The target is the bacterial ribosome maturation factor RimP: MEKMHLAQKFEEIVSSLGYLLIELNIRGDHHLKVLELYIDNEKGITTDDCVIVSRAVNEAIEAEKLLEENFRLDVSSPGTERPLKFLVQYQKHINRKFEVLHKEDNEEKKLTAKLLRIEGENLFFAEKGGETKIEFKNITQAKVLISF

The starting binder is an 80-residue miniprotein: MRRISPEELARILERYKDPHVRQSQFGGSPESSSEYIVLKRDGDRPPSDVYRDPSEPLPEGHALLYLDADDNWYLVSERR

Computed backbone of the complex, before any changes:
Amino acid sequence: MEKMHLAQKFEEIVSSLGYLLIELNIRGDHHLKVLELYIDNEKGITTDDCVIVSRAVNEAIEAEKLLEENFRLDVSSPGTERPLKFLVQYQKHINRKFEVLHKEDNEEKKLTAKLLRIEGENLFFAEKGGETKIEFKNITQAKVLISF
Amino acid sequence: MRRISPEELARILERYKDPHVRQSQFGGSPESSSEYIVLKRDGDRPPSDVYRDPSEPLPEGHALLYLDADDNWYLVSERR
Repeated sequence: MEKMHLAQKFEEIVSSLGYLLIELNIRGDHHLKVLELYIDNEKGITTDDCVIVSRAVNEAIEAEKLLEENFRLDVSSPGTERPLKFLVQYQKHINRKFEVLHKEDNEEKKLTAKLLRIEGENLFFAEKGGETKIEFKNITQAKVLISF
Repeated sequence: MRRISPEELARILERYKDPHVRQSQFGGSPESSSEYIVLKRDGDRPPSDVYRDPSEPLPEGHALLYLDADDNWYLVSERR
């Protein structure tokens, strides 16, 4: 299977259009392949962004004969359940609550707090009692929590 | 389904935040630029099988749109 070639090709297309490829999932069988692309950017993904990516990917599949099977292509925003992967994804979530797993002194710690700002590769979170600075490189998982 | 104006599209998009664009290609031939777009009110993405058939009833809090080859938007169905 050429999943790694498809992923590399799709990442090139998505990146060239100015978007992040967060995940590619390929499922289904010989009757229908289902390609699920999750994309993101700094300001937030709109319906138009998904259409742009969907059309570009479909055109490349046709032009380069990347798939000969029947397929369905799904392009969507990552939603709230998918952890953030890239630093640039955090900017649109300033003032949102996060659950963050991060390394400190060779220990993994969990923080539940609001993201206040980003300076370089440092993220600043509001905790009870003050601010906590976390370097992006030390974050192992970060999820935006649904506010009430 | 009915054609909708850019103004109505904007109002619909404000109600639903998580875009999901679906395009199908069969037999190795691409479809024209027409697409179905599934929107939902909540931040979670529903299982993909829920939206594969536009004739099926939508879950509450969802909308199904269609974008034709000439970039005209249509509302197929909505369950607020």

The site centres on a RimP strand, F71 to S76, whose backbone is available for pairing and which carries the charged side chains R72 and D74. Beside it, a helix presents T47, C50, V51, S54 and R55, and beyond it runs a loop from S77 to E81. The starting binder lays its first strand along the target strand, pairing its V21, Q23 and Q25 with the target's V75, L73 and F71, respectively.

All structures and binding outcomes here are computed predictions, not measurements. Each trial makes one or more swaps in the template, meaning the best binder so far.

## Trial 1: Q23Y

Binder Q23 hydrogen-bonds to target S54 and rests against N58. Carrying Q23Y, the binder is essentially unchanged in predicted binding, and the template stays. The modelled strand nevertheless slides by two residues, so that Y23 pairs with target V75 and lies against C50, V51 and S54. Gains and losses may cancel: binder D49 acquires a salt bridge to target R72, while binder E35 stops packing against R55.

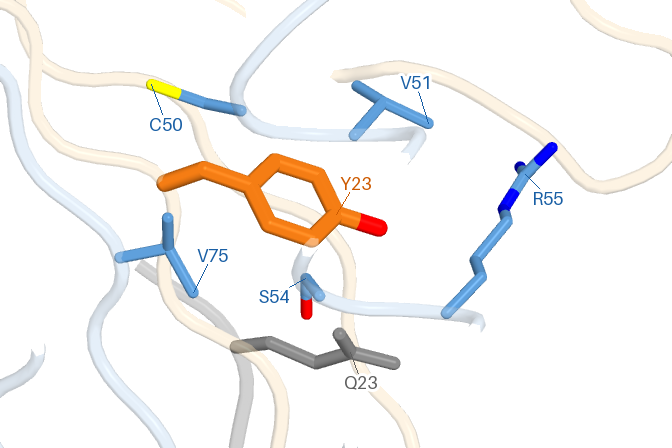
Q23Y near target C50, V51, S54, R55 and V75, with the old binder laid onto the new pose; the old side chain is gray, the new one orange and target residues blue. Throughout, dashed lines are the polar contacts of just the one model drawn; the text follows the consensus of the predictions, so the two can differ.

## Trial 2: P30V

P30, in a binder loop, touches target E62. As a result of P30V, much predicted affinity is lost, and the swap is dropped. The variant cannot be placed reliably on the target. Proline restricts the backbone, and may be holding the loop after the pairing strand in a suitable shape.

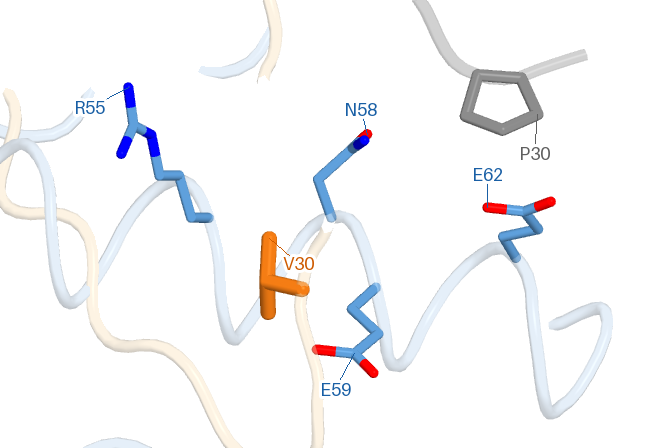
P30V, with the variant laid onto the earlier design's pose, near target R55, N58, E59 and E62.

## Trial 3: R45W

Binder loop residue R45 lies against target Y38 and hydrogen-bonds to it. What R45W does is leave predicted binding about as it was, so the template keeps arginine. The tryptophan only grazes target S77 and E81, which suggests that the Y38 contact contributes little.

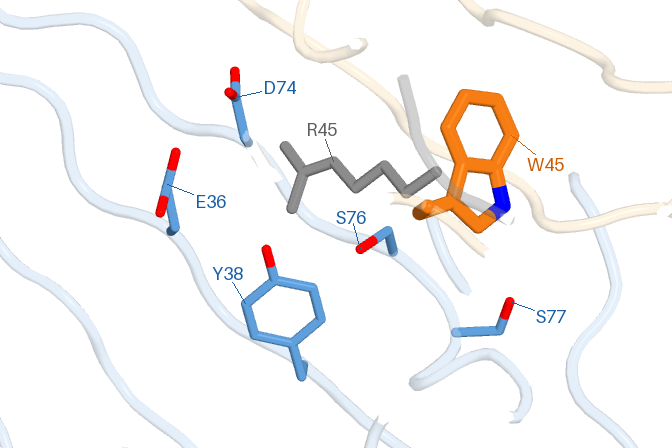
R45W with target E36, Y38, D74, S76 and S77.

## Trial 4: D18G/R45Y

Binder D18 hydrogen-bonds to target S77 from the loop before the first strand, and R45 meets target Y38. Under D18G/R45Y, interaction is predicted to be disfavoured, and neither swap is kept. No dependable pose emerges. Since position 45 tolerates tryptophan, suspicion falls on D18G, but neither swap is tested alone.

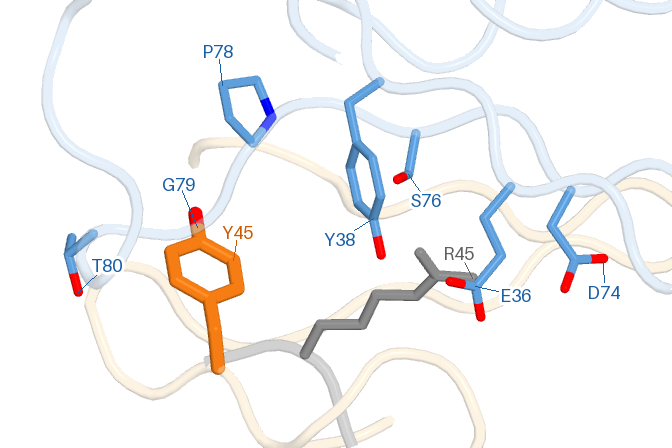
R45Y with target E36, Y38, D74, S76, P78, G79 and T80.

## Trial 5: S33E

Binder S33 sits in a loop and has no lasting contact with the target. The binder bearing S33E is predicted to perform like the template, which is retained. Some backbone hydrogen bonds appear elsewhere, but the glutamate finds no steady partner, probably explaining its neutrality.

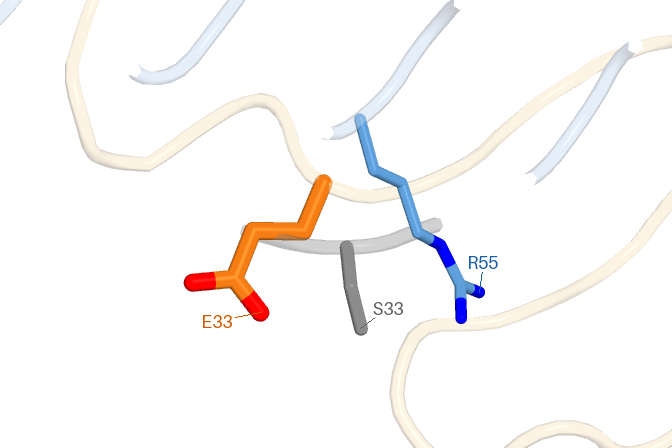
S33E with target R55.

## Trial 6: Q23V

Binder Q23 still pairs with target L73 and contacts S54 and N58. Carrying Q23V, the binder is improved in predicted binding and becomes the template. The strand slides as it does with tyrosine: V23 pairs with target V75 and covers C50 and V51, binder G27 pairs with target F71, and binder D49 forms a salt bridge with target R72.

Because tyrosine produces this shift without a gain, the new register alone is an insufficient explanation. Compact, strand-favouring valine probably fits the nonpolar patch better than a large ring does.

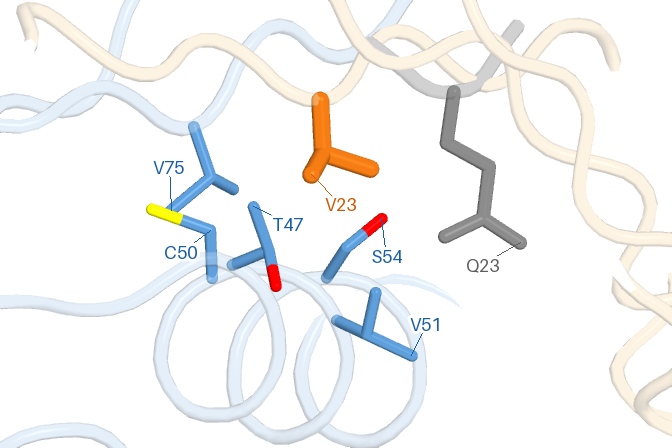
Q23V, with the old binder laid onto the new pose, near target T47, C50, V51, S54 and V75.

## Trial 7: S24T/E35M

Binder S24 touches target R72 and hydrogen-bonds to D74, while E35, on the binder's second strand, forms a salt bridge with target R55. As a result of S24T/E35M, predicted affinity is gained, and both swaps enter the template. T24 preserves the serine's contacts, and M35 gives up the salt bridge to lie across target V51, S54 and R55. Threonine may steady the strand and methionine may bury more of the helix, but their contributions cannot be separated.

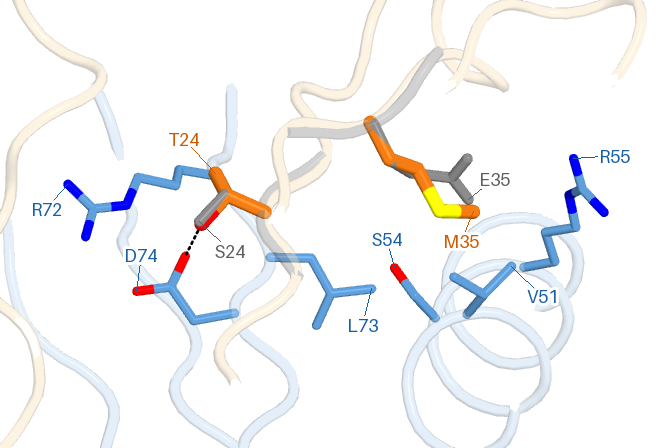
S24T/E35M with target V51, S54, R55, R72, L73 and D74.

## Trial 8: D42I/D71Q

Binder loop residue D42 brushes target F148, and D71, on the fourth strand, forms a salt bridge with target R55. D42I/D71Q leaves predicted binding much as it was and is not adopted. I42 settles against target T80 and I146, Q71 hydrogen-bonds to R55, and binder D18 gains a salt bridge to target R96. The additions may offset the lost charge pair, or all may matter little.

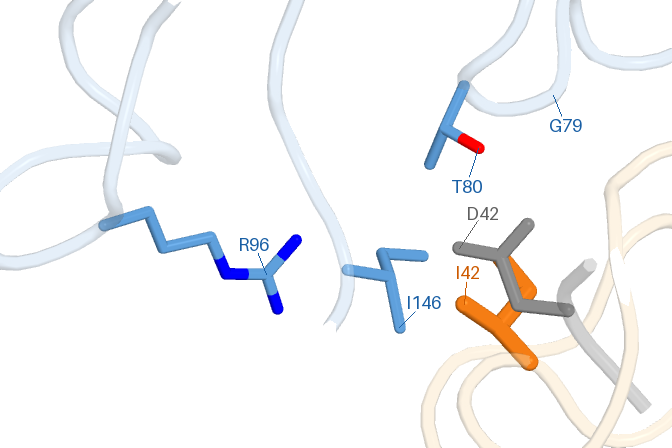
D42I with target G79, T80, R96 and I146.

## Trial 9: Y51H

Y51, in a binder loop, leans on target R72. Under Y51H, interaction is expected to be largely unaffected, and the template stands. Histidine makes no persistent contact, and binder V23 loses touch with target V51. The tyrosine's packing therefore seems dispensable.

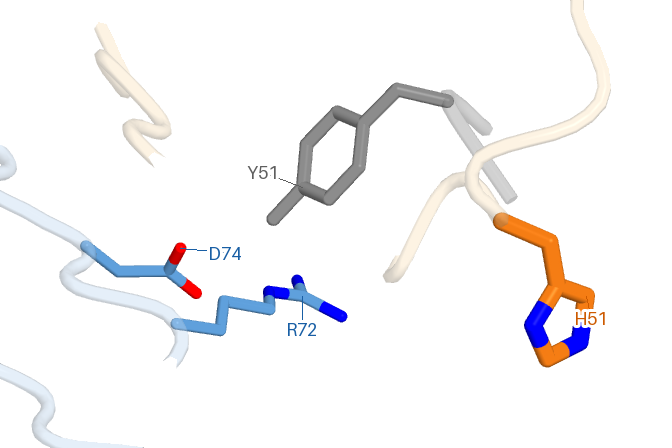
Y51H with target R72 and D74.

## Trial 10: R22F

In the template, binder R22 lies against target D74 and S76, near the like charge of R72. The binder bearing R22F is predicted to underperform the template and is set aside. Phenylalanine also meets D74 and S76, but binder V23 loses target V51, and binder R45 returns to target Y38, near the positive R82. An acidic, polar patch plausibly suits arginine better than a nonpolar ring, despite nearby R72.

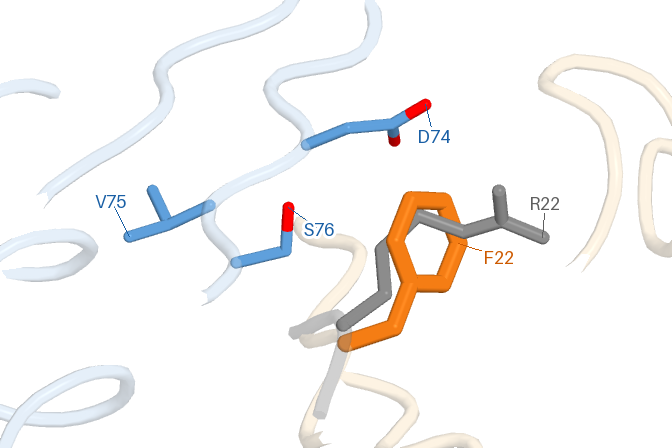
R22F with target D74, V75 and S76.

## Trial 11: G27W/G43Y

Both binder glycines bond through the backbone, G27 to target F71 and G43 to target T80. Carrying G27W/G43Y, the binder is about level with the template in predicted binding, so the glycines stay. The backbone bonding persists, while W27 adds packing against target E62 and F71, and Y43 against S77, G79 and T80. However, binder V23 parts from target V51, and binder W73 from target T47. Contact at the edges may come at the expense of contact with the helix.

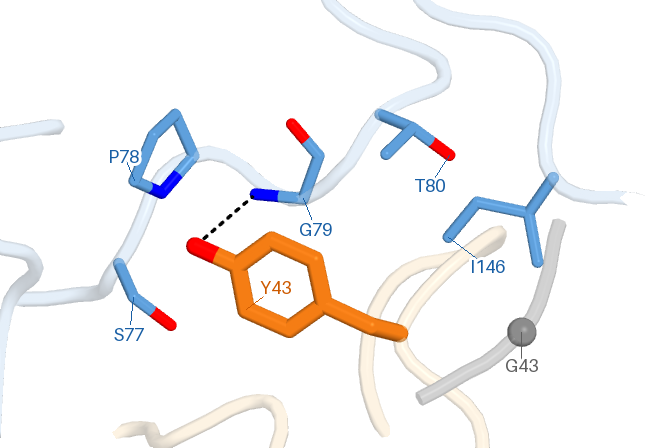
G43Y, with the old binder laid onto the new pose, near target S77, P78, G79, T80 and I146.

## Trial 12: F26M/L67Y

Binder F26 rests on target R72, and L67, on the third strand, on target V51. As a result of F26M/L67Y, predicted affinity is lost, and the pair is discarded. M26 still meets R72, and Y67 reaches R55 as well as V51. The cost could lie in removing a flat ring from the arginine, in crowding the helix with tyrosine, or in both.

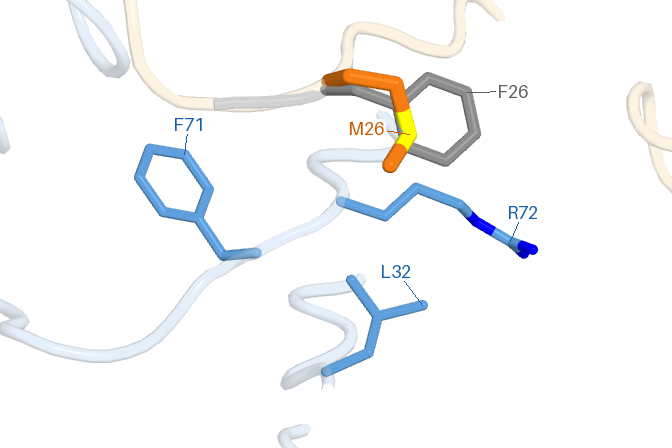
F26M with target L32, F71 and R72.

## Trial 13: I37L

I37, on the binder's second strand, sits against target T47. What I37L does is sharply reduce predicted binding, so isoleucine remains. Leucine still touches T47, but binder W73 no longer does, and binder V23 loses target V51. Moving the side-chain branch may disturb how the sheet seats on the helix. The same contacts disappear without a net penalty in trial 11, however, so they do not explain the size of the drop.

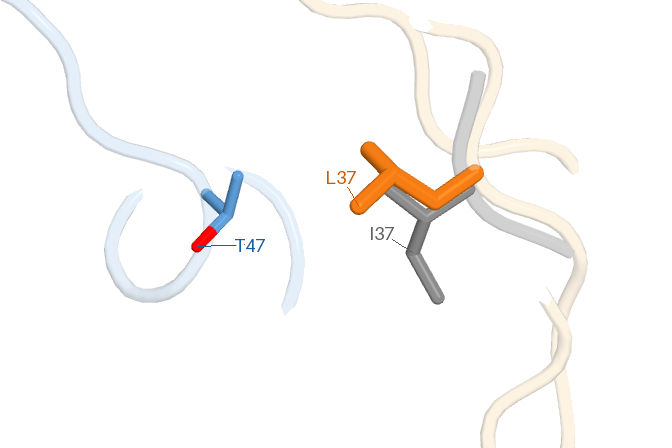
I37L with target T47.

## Trial 14: P19G

Binder P19, just before the first strand, has only a glancing contact with target S77 in the template. Under P19G, interaction is predicted to be favoured, and this variant becomes the template. Glycine makes no steady contact and binder R22 stops packing against target S76, so the contacts do not account for the gain. A more flexible loop may let the adjoining strand settle with less strain.

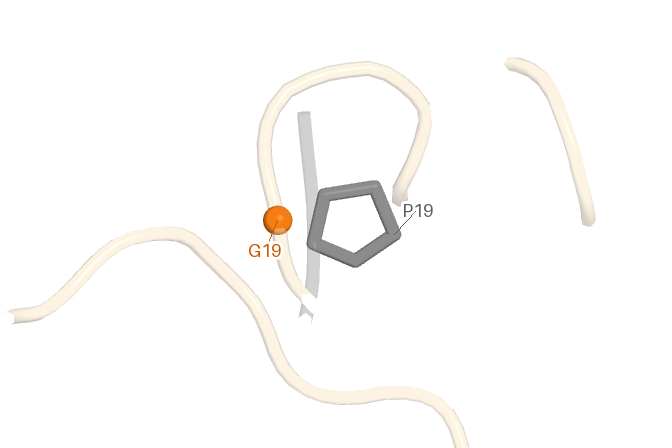
P19G, with no target residue near enough to be drawn.

## Trial 15: L13F/D71L

L13, on the binder's helix, scarcely reaches target T47, while binder D71 holds its salt bridge to target R55. The binder bearing L13F/D71L is predicted to match the template and does not replace it. F13 packs against T47, and L71 only skims R55. As in trial 8, the salt bridge appears replaceable, although the accompanying swap could be compensating.

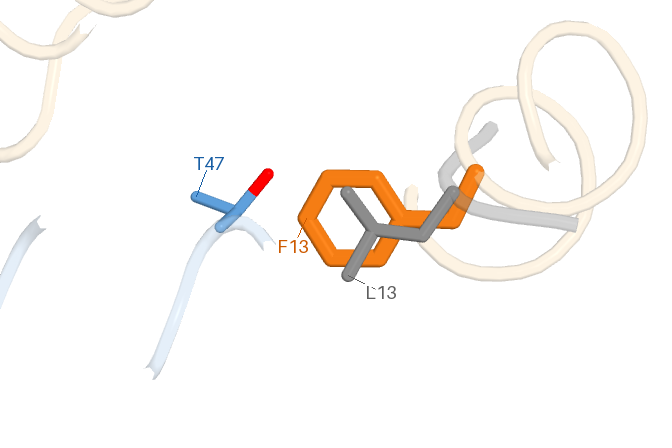
L13F with target T47.

## Trial 16: D42H

Binder D42 now lightly touches target I146. Carrying D42H, the binder is essentially unchanged in predicted binding, and the swap is not kept. Histidine lies against target F148. Together with the isoleucine variant, this suggests that extra packing from this loop position is worth little.

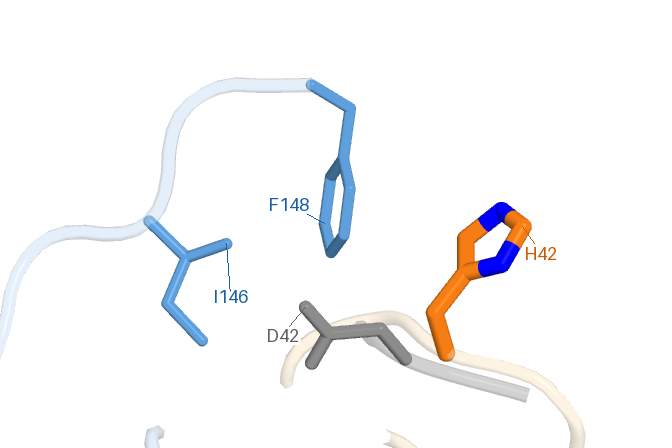
D42H with target I146 and F148.

## What RimP wants from a binder

The best design of the series carries P19G/Q23V/S24T/E35M. It ranks far above the start in predicted binding, with a confidently modelled interface.

Its sequence is: MRRISPEELARILERYKDGHVRVTQFGGSPESSSMYIVLKRDGDRPPSDVYRDPSEPLPEGHALLYLDADDNWYLVSERR

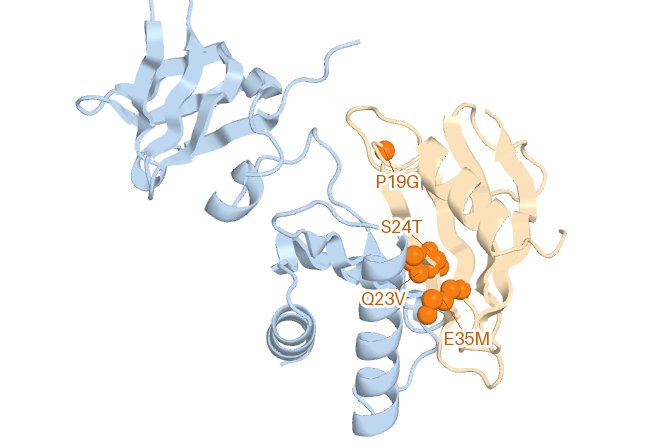
The whole final complex, with the target pale blue, the binder pale orange and the side chains that differ from the start as orange spheres.

The predictions favour a binder strand that extends the target's sheet, with binder V21, V23, Q25 and G27 pairing with target S77, V75, L73 and F71. Position 23 does best with compact, nonpolar valine over target C50 and V51. On the strand's other face, arginine is preferred to phenylalanine at 22, beside target D74 and S76, while binder T24 hydrogen-bonds to D74 and F26 covers target R72. Just before the strand, glycine is favoured over proline at 19.

Against the target helix, the favoured surface is nonpolar and closely fitted: binder I37 on T47, binder L67 on V51, and binder M35 across V51, S54 and R55. The support for T24 and M35 is joint, as is that for F26 and L67.

The predictions argue most strongly against I37L and P30V, and also against R22F, F26M/L67Y and D18G/R45Y. The larger side chains tried at binder positions 13, 27, 42 and 43 add contact without a net predicted gain, so fit along the strand and helix appears to matter more than a wider interface.